Q: A lone tyrosine sits among acidic residues at this site on the acyl carrier protein of Streptomyces sioyaensis.

The target sequence is: MKRDEALDMVKESLAEIVPDADFTALGPDDTFRDALEIDSLDFLSFIEILGRRTGFRIEDEDAPYLTTLADSADFLVARTAVTRRTDDPVLESADRLARHPEDADPGRAEPGPRTA

The starting antibody Fv is: VH: DVQLQESGPSLVKPSQTLSLTCSVTGDSITRQDWSWIRKFPGNRLEYMGFVDAGGGTAYNPSLKSRISITRDTSKNQYYLDLNSVTTEDTATYYCANGNGRYWGQGTLVTVSA VL: DIVLTQSPATLSVTPGNSVSLSCRASQSIGIGLHWYQQKSHESPRLLIKYAVVLDSGIPSRFSGSGSGTDFTLSINSVETEDFGMYFCQQRFREIPTFGGGTKLEIK

Folding the sequences together gives this model.
Amino acid sequence: MKRDEALDMVKESLAEIVPDADFTALGPDDTFRDALEIDSLDFLSFIEILGRRTGFRIEDEDAPYLTTLADSADFLVARTAVTRRTDDPVLESADRLARHPEDADPGRAEPGPRTA
Amino acid sequence: DVQLQESGPSLVKPSQTLSLTCSVTGDSITRQDWSWIRKFPGNRLEYMGFVDAGGGTAYNPSLKSRISITRDTSKNQYYLDLNSVTTEDTATYYCANGNGRYWGQGTLVTVSA
Amino acid sequence: DIVLTQSPATLSVTPGNSVSLSCRASQSIGIGLHWYQQKSHESPRLLIKYAVVLDSGIPSRFSGSGSGTDFTLSINSVETEDFGMYFCQQRFREIPTFGGGTKLEIK
């Protein structure tokens, strides 16, 4: 998907949680959980809504990437580019034909903080 | 546009505390996460730690007994304190925002007798 | 601890040729890998986010690929302004870490 489409999808998903959200006051790098006062249950609902709208499986381990409008949109764009045909990451060297074992890494670490 | 600027001493003696300031303009420091990163001679980068939008902190385990990151929201500044420095702490120190899009210009700190 | 291993340590290239830089993670980090460029006397510059997304203003000759543990930064037709250090960074764990860097230098 294009970045503008991803950004709109993120904003629409947040608006289902906070219907009167004012995205003009929210900078792209601002942490939206703090700015919109989203609690843990609302955030889980946001992840579920976003997964439904995108068709991607969004796991709890992905939560650190979904902290700002910019990072959330970039994450969605990246997921589209990596998982063109499946939920599983595919080795990309301009084609998906260099297929790997489908379950490349079951030992993903616990999600950490969202900052650099 | 967010802008960051490091300030502080360029020379620190061994066993002292290295204290740096990052001054932020263009956004409130309460709206993002903010980091300290350093580059050693020989071009190795080390992530030191961050302060989040709510004021919580996390630190590189290799530094956890020596590092403190604090902020002053009224001045829109955040700070690095690194205790008990040695010559191994000689590096260029950077402040940066959470997603790494905006960086300060860096400040060289030399630890020497 | 997530260790990022970059290879090669130094890569010599004639301008106009293409190169690929490798970054390997000690455990899966999904797509949580980012690439930075640092030229002499400059601050790091974000190039690529989430393994594959170019940051705004980054030339299209740069591209990223990979997921899980193996990641690649590619530069198609290297230009003279591309020489410098390249670092990968993970943000999968609470404390981000950097790879050791690859120096891209003129052959």

How should I read what follows?

A: Every structure and binding outcome here comes from a model's prediction, with nothing measured experimentally. Numbering runs sequentially along each chain. Each step is compared with the template, the best design so far.

Q: The first step pairs heavy-chain Q32L and G98T. Q32 in CDR-H1 rests against target D29, and G98 in CDR-H3 makes a backbone hydrogen bond with target A116. What happens?

A: Predicted binding is greatly reduced, and the model cannot place the antibody reliably. Leucine may suit the acidic loop poorly, or threonine may crowd the target's tail.

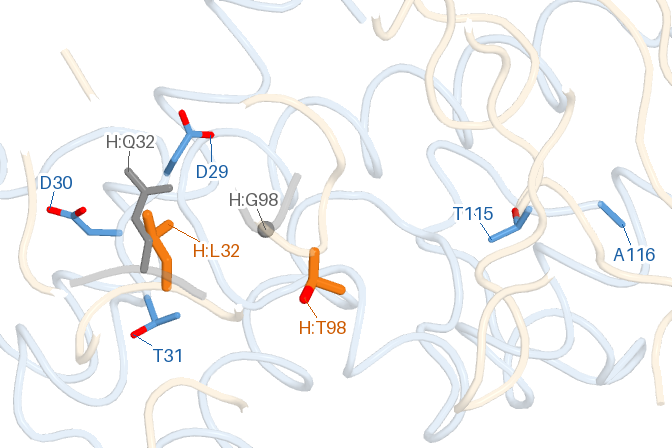
Heavy-chain Q32L and G98T near target D29 and A116, with old side chains gray, new ones orange and target residues blue. Throughout, dashed lines are the polar contacts of just the one model drawn; some don't hold up in repeat predictions, and the text doesn't count them.

Q: What about light-chain S28V and V52Y? S28 in CDR-L1 has no lasting contact, while V52 in CDR-L2 touches target A78.

A: The pair is a large predicted loss, with no dependable pose. Tyrosine may be too bulky against that helix, though its effect is not isolated.

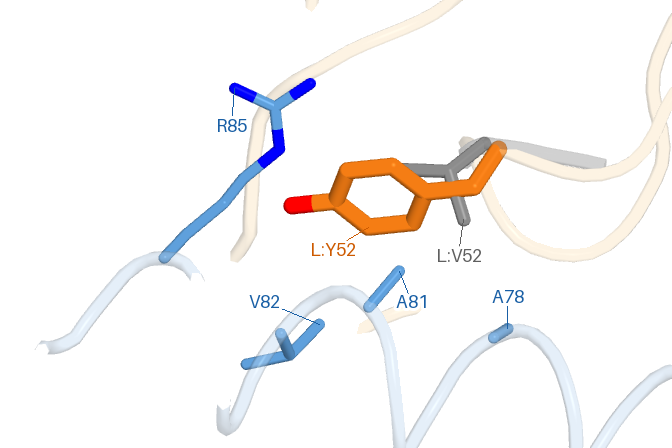
Light-chain V52Y beside target A78, A81 and V82.

Q: Light-chain framework K49 forms a salt bridge with target D74 and lies near target R3. How does K49N fare?

A: It is expected to help, and joins the template. Asparagine hydrogen-bonds to target D71 and D74, and heavy-chain R101 gains salt bridges to both. The shorter, neutral side chain may let that arginine in.

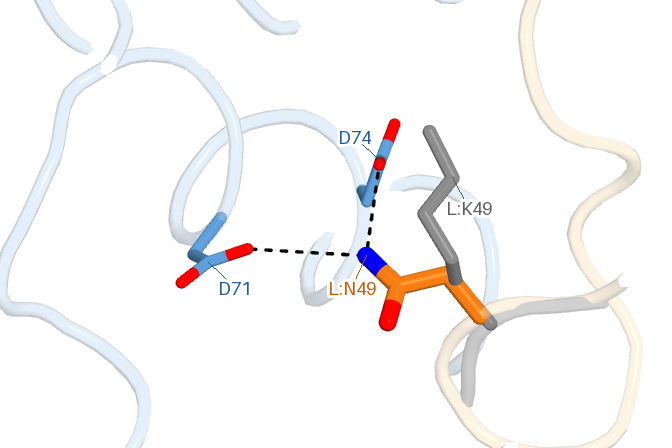
Light-chain K49N with target D71 and D74.

Q: Next are heavy-chain S35G in CDR-H1 and light-chain R91F in CDR-L3. Both old residues graze target T115 and A116, and R91 also brushes target Y65 and D71.

A: That design is inferior by the score. G35 has no lasting contact, and F91 only skims target P64 and Y65. Heavy-chain R101 and light-chain N49 both lose their bonds to target D71, which may account for the drop.

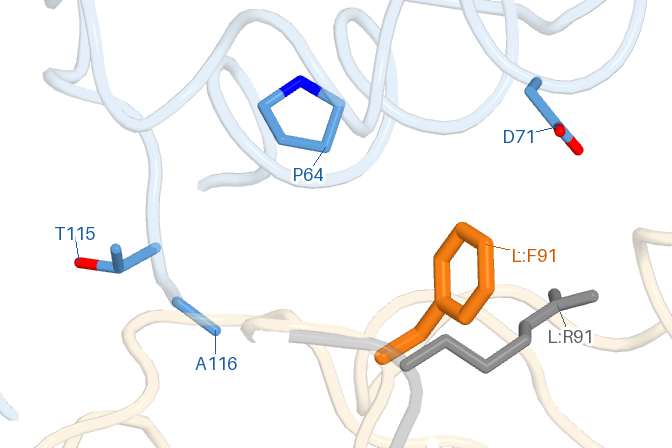
Light-chain R91F near target P64, D71, T115 and A116.

Q: And heavy-chain A53P with light-chain G30R? A53 in CDR-H2 touches target D34, and G30 in CDR-L1 makes no steady contact.

A: Predicted binding is greatly improved, and both enter the template. Proline meets target T31 and D34, while arginine forms salt bridges with target E61 and D62. Charge pairing is a plausible reason, but proline may contribute by stiffening its loop.

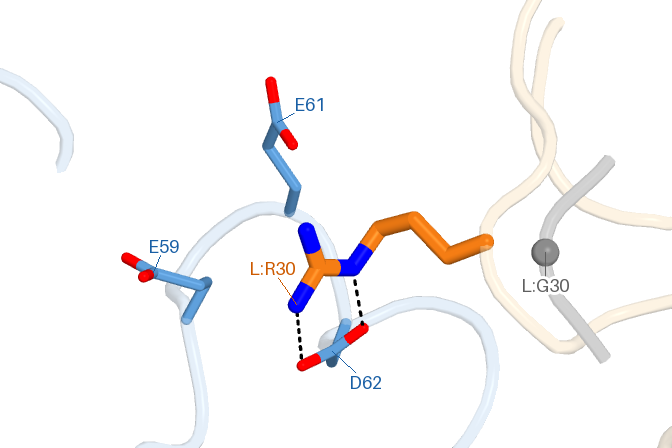
Light-chain G30R with target E59, E61 and D62.

Q: Take heavy-chain Q32H with light-chain Y50K. Q32 contacts target D29. Y50 in CDR-L2 lies against target Y65, D71, D74 and F75, hydrogen-bonding to the Y65 backbone.

A: This variant is far less likely to bind, by the model, and its placement is uncertain. Losing a ring with so many neighbors could be costly, though histidine may share the blame.

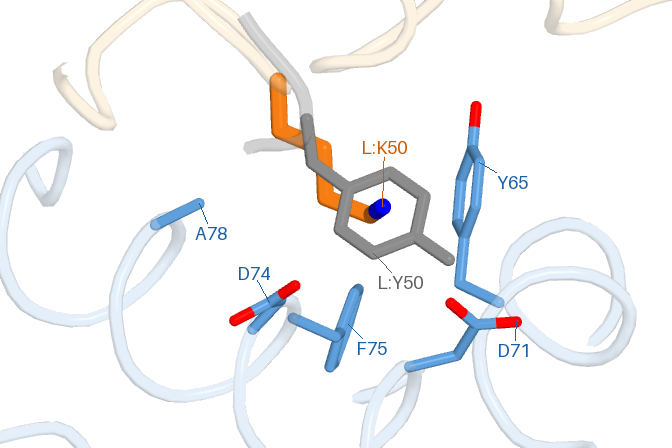
Light-chain Y50K among target Y65, D71, D74 and F75.

Q: Light-chain E94 in CDR-L3 only grazes target P113. What does E94L do?

A: It is expected to hurt badly. Leucine finds no steady partner, and light-chain F92 loses contact with target E61 and Y65. The glutamate may support the loop's arrangement, since its own contact explains little.

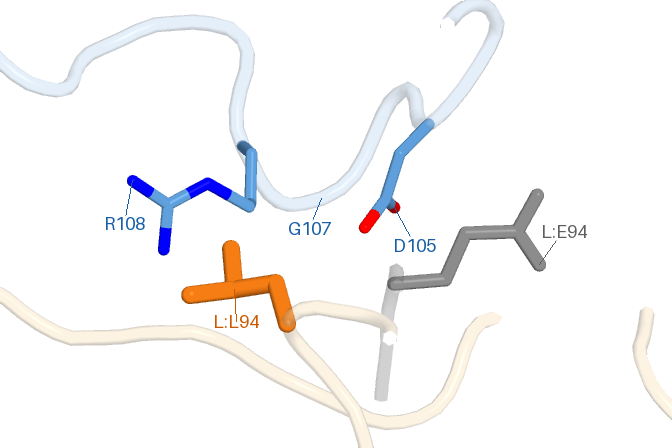
Light-chain E94L near target D105, G107 and R108, with the old binder overlaid on the new pose.

Q: How about light-chain G32S and V53S? G32 in CDR-L1 brushes target Y65, and V53 in CDR-L2 sits against target D74, V77 and A78.

A: Together they are far inferior by the score, leaving no trustworthy pose. Serine could weaken the nonpolar contact at 53 or crowd position 32.

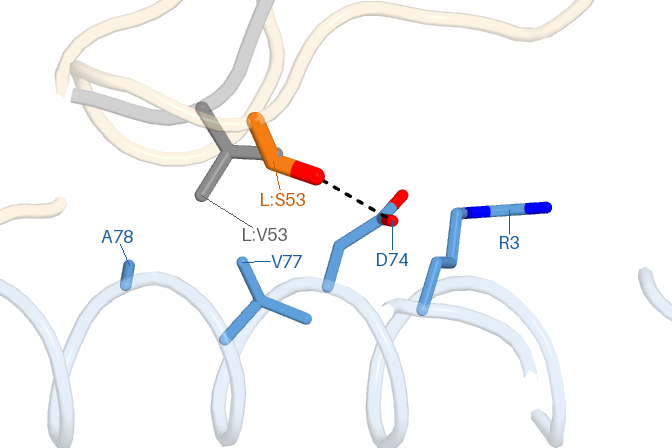
Light-chain V53S beside target D74, V77 and A78.

Q: This step combines heavy-chain P53D and light-chain R93L. P53 touches target T31 and D34, and R93 in CDR-L3 has a salt bridge to target E61.

A: A large predicted loss follows, without a settled pose. Both replacements make the binder more negative against an acidic surface, so either could be responsible.

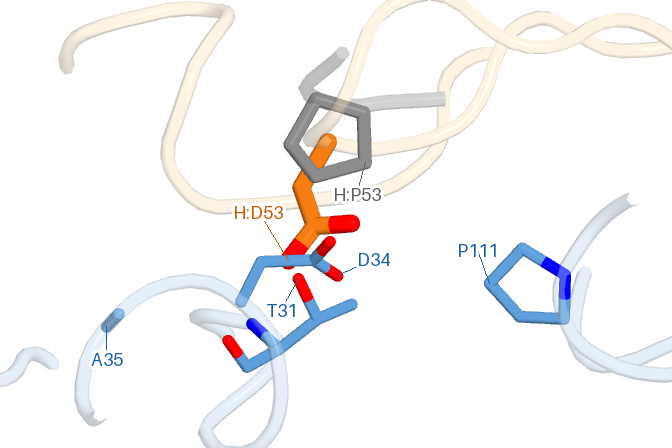
Heavy-chain P53D near target T31 and D34, with the variant overlaid on the earlier pose.

Q: What of heavy-chain D52N and light-chain F92L? D52 in CDR-H2 has no steady contact, and F92 in CDR-L3 leans on target E61 and Y65.

A: The design is superior by the score and becomes the template. N52 still has no partner, L92 keeps the Y65 contact, and light-chain R91 gains a salt bridge to target D71. Removing a negative charge or trimming the ring might each contribute.

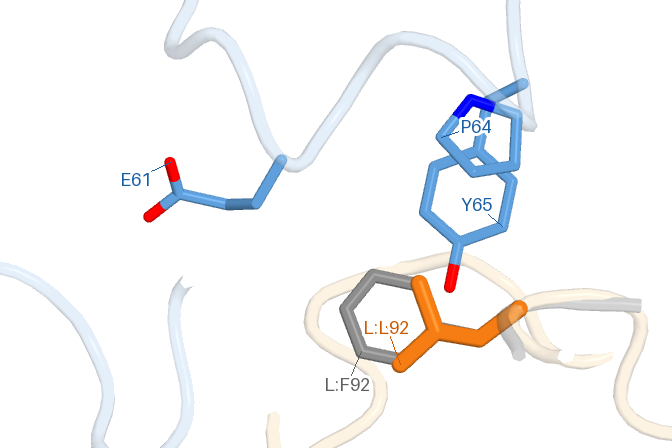
Light-chain F92L with target E61, P64 and Y65.

Q: Heavy-chain F50 in CDR-H2 rests on P113 and T115 in the target's tail. What follows from F50E?

A: Predicted binding is reduced. Glutamate makes no lasting contact, the pose shifts, and heavy-chain I37 and Y47 lose the tail. A charge probably fits poorly in this largely nonpolar spot.

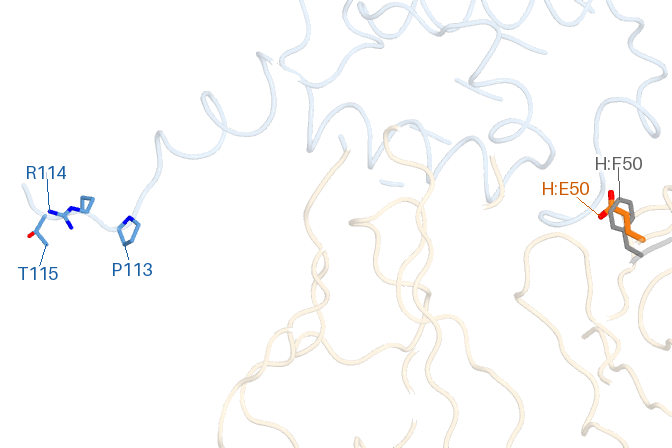
Heavy-chain F50E near target P113, R114 and T115.

Q: And F50L, replacing that same heavy-chain ring against target P113 and T115?

A: Predicted binding is essentially unchanged, so the template keeps F50. Leucine only brushes target R108, and heavy-chain Y47 loses target A116. The ring's contacts seem dispensable, suggesting that glutamate's charge was the trouble.

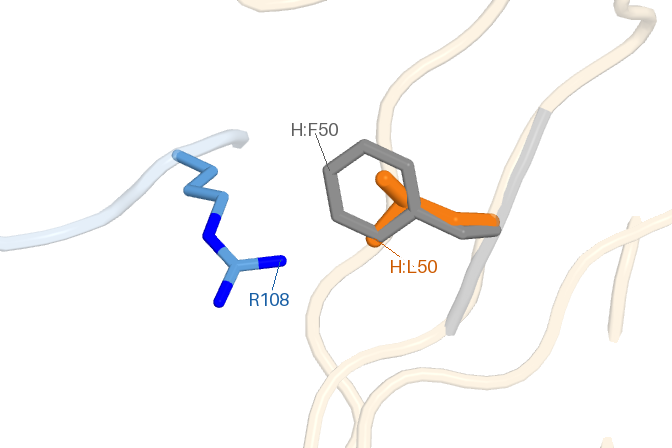
Heavy-chain F50L near target R108, with the old binder overlaid on the new pose.

Q: Consider light-chain V53L and E94D. V53 contacts target D74, V77 and A78, and E94 now rests on target P113.

A: The model makes this variant much less likely to bind. L53 loses A78, D94 has no steady contact, and light-chain L54 loses its backbone hydrogen bond to target R3. Both positions may need a precise fit, but their effects are not separated.

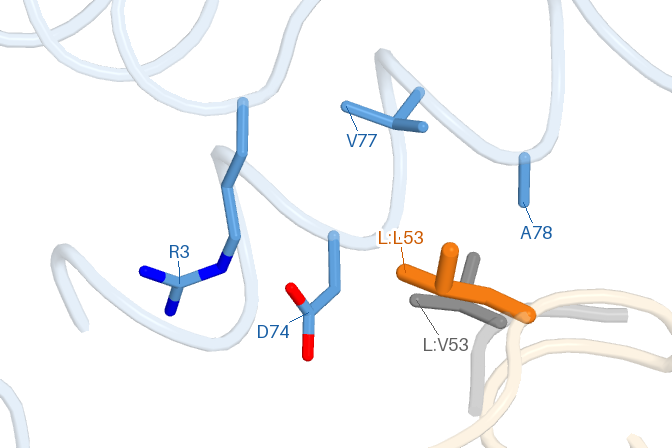
Light-chain V53L with target R3, D74, V77 and A78.

Q: Then comes heavy-chain G100L with light-chain N49K. G100 in CDR-H3 skims target T115 and A116, and N49 hydrogen-bonds to target D71 and D74.

A: There is no clear predicted gain or loss, and the template stays. Lysine regains its D74 salt bridge, L100 lacks a steady contact, and the pose shifts, with heavy-chain I37 and Y47 losing the tail. Asparagine's earlier advantage may depend on its surroundings, or the two replacements may offset each other.

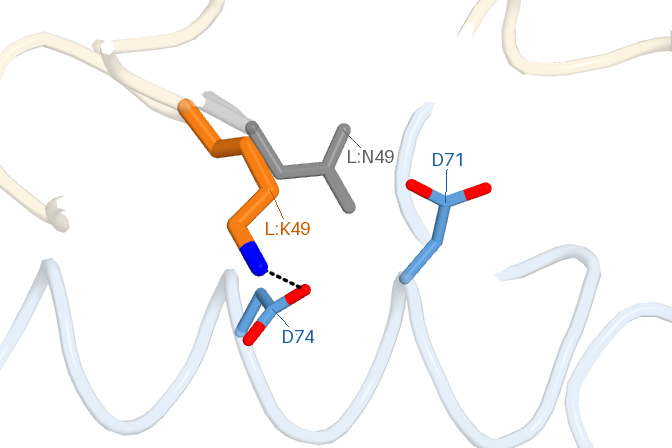
Light-chain N49K with target D71 and D74.

Q: What does light-chain Y50K do alone? Y50 still touches target Y65, D71, D74 and F75 and hydrogen-bonds to the Y65 backbone.

A: It brings a large predicted loss. Lysine keeps those neighbors and adds a salt bridge to D71, but the bond to Y65 disappears, as does that between light-chain L54 and target R3. Opposite charge apparently cannot replace tyrosine's flat ring and hydroxyl.

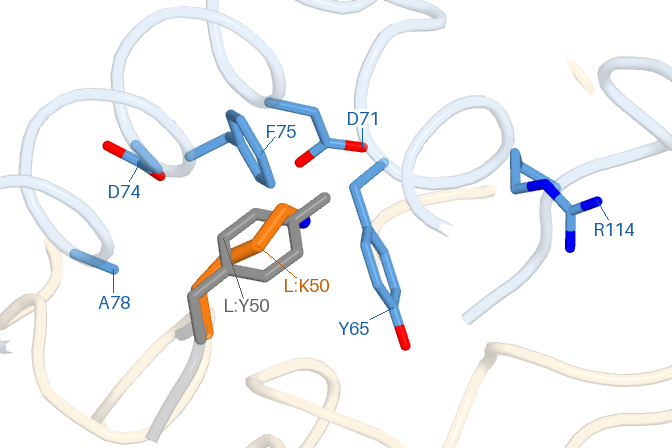
Light-chain Y50K among target Y65, D71, D74 and F75.

Q: Which design is best overall?

A: The one carrying heavy-chain A53P and D52N with light-chain G30R, K49N and F92L. It is far superior to the start by the score, with a confidently predicted interface.

Its sequence is: VH: DVQLQESGPSLVKPSQTLSLTCSVTGDSITRQDWSWIRKFPGNRLEYMGFVNPGGGTAYNPSLKSRISITRDTSKNQYYLDLNSVTTEDTATYYCANGNGRYWGQGTLVTVSA VL: DIVLTQSPATLSVTPGNSVSLSCRASQSIRIGLHWYQQKSHESPRLLINYAVVLDSGIPSRFSGSGSGTDFTLSINSVETEDFGMYFCQQRLREIPTFGGGTKLEIK

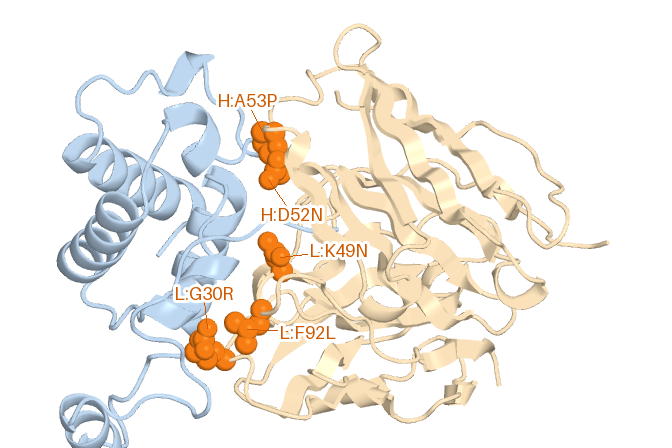
The whole final complex, with the target pale blue, the binder pale orange and side chains that differ from the start as orange spheres.

Q: What does this target want from a binder?

A: The predictions favor tyrosine at light-chain 50, against target Y65 and F75, with compact valines at light-chain 52 and 53 along the helix around target A78. They favor arginines facing the acids: light-chain R30 at target D62, light-chain R91 at D71, heavy-chain R31 at D30, and heavy-chain R101 at D29, D71 and D74. Neutral light-chain N49 fits beside that cluster.

Near the target's tail, they favor keeping light-chain E94 and a nonpolar residue at heavy-chain 50. They argue against lysine at light-chain 50, leucine at light-chain 94 and glutamate at heavy-chain 50. Support for the valines and arginines is less direct, since it rests on paired replacements or modelled contacts alone.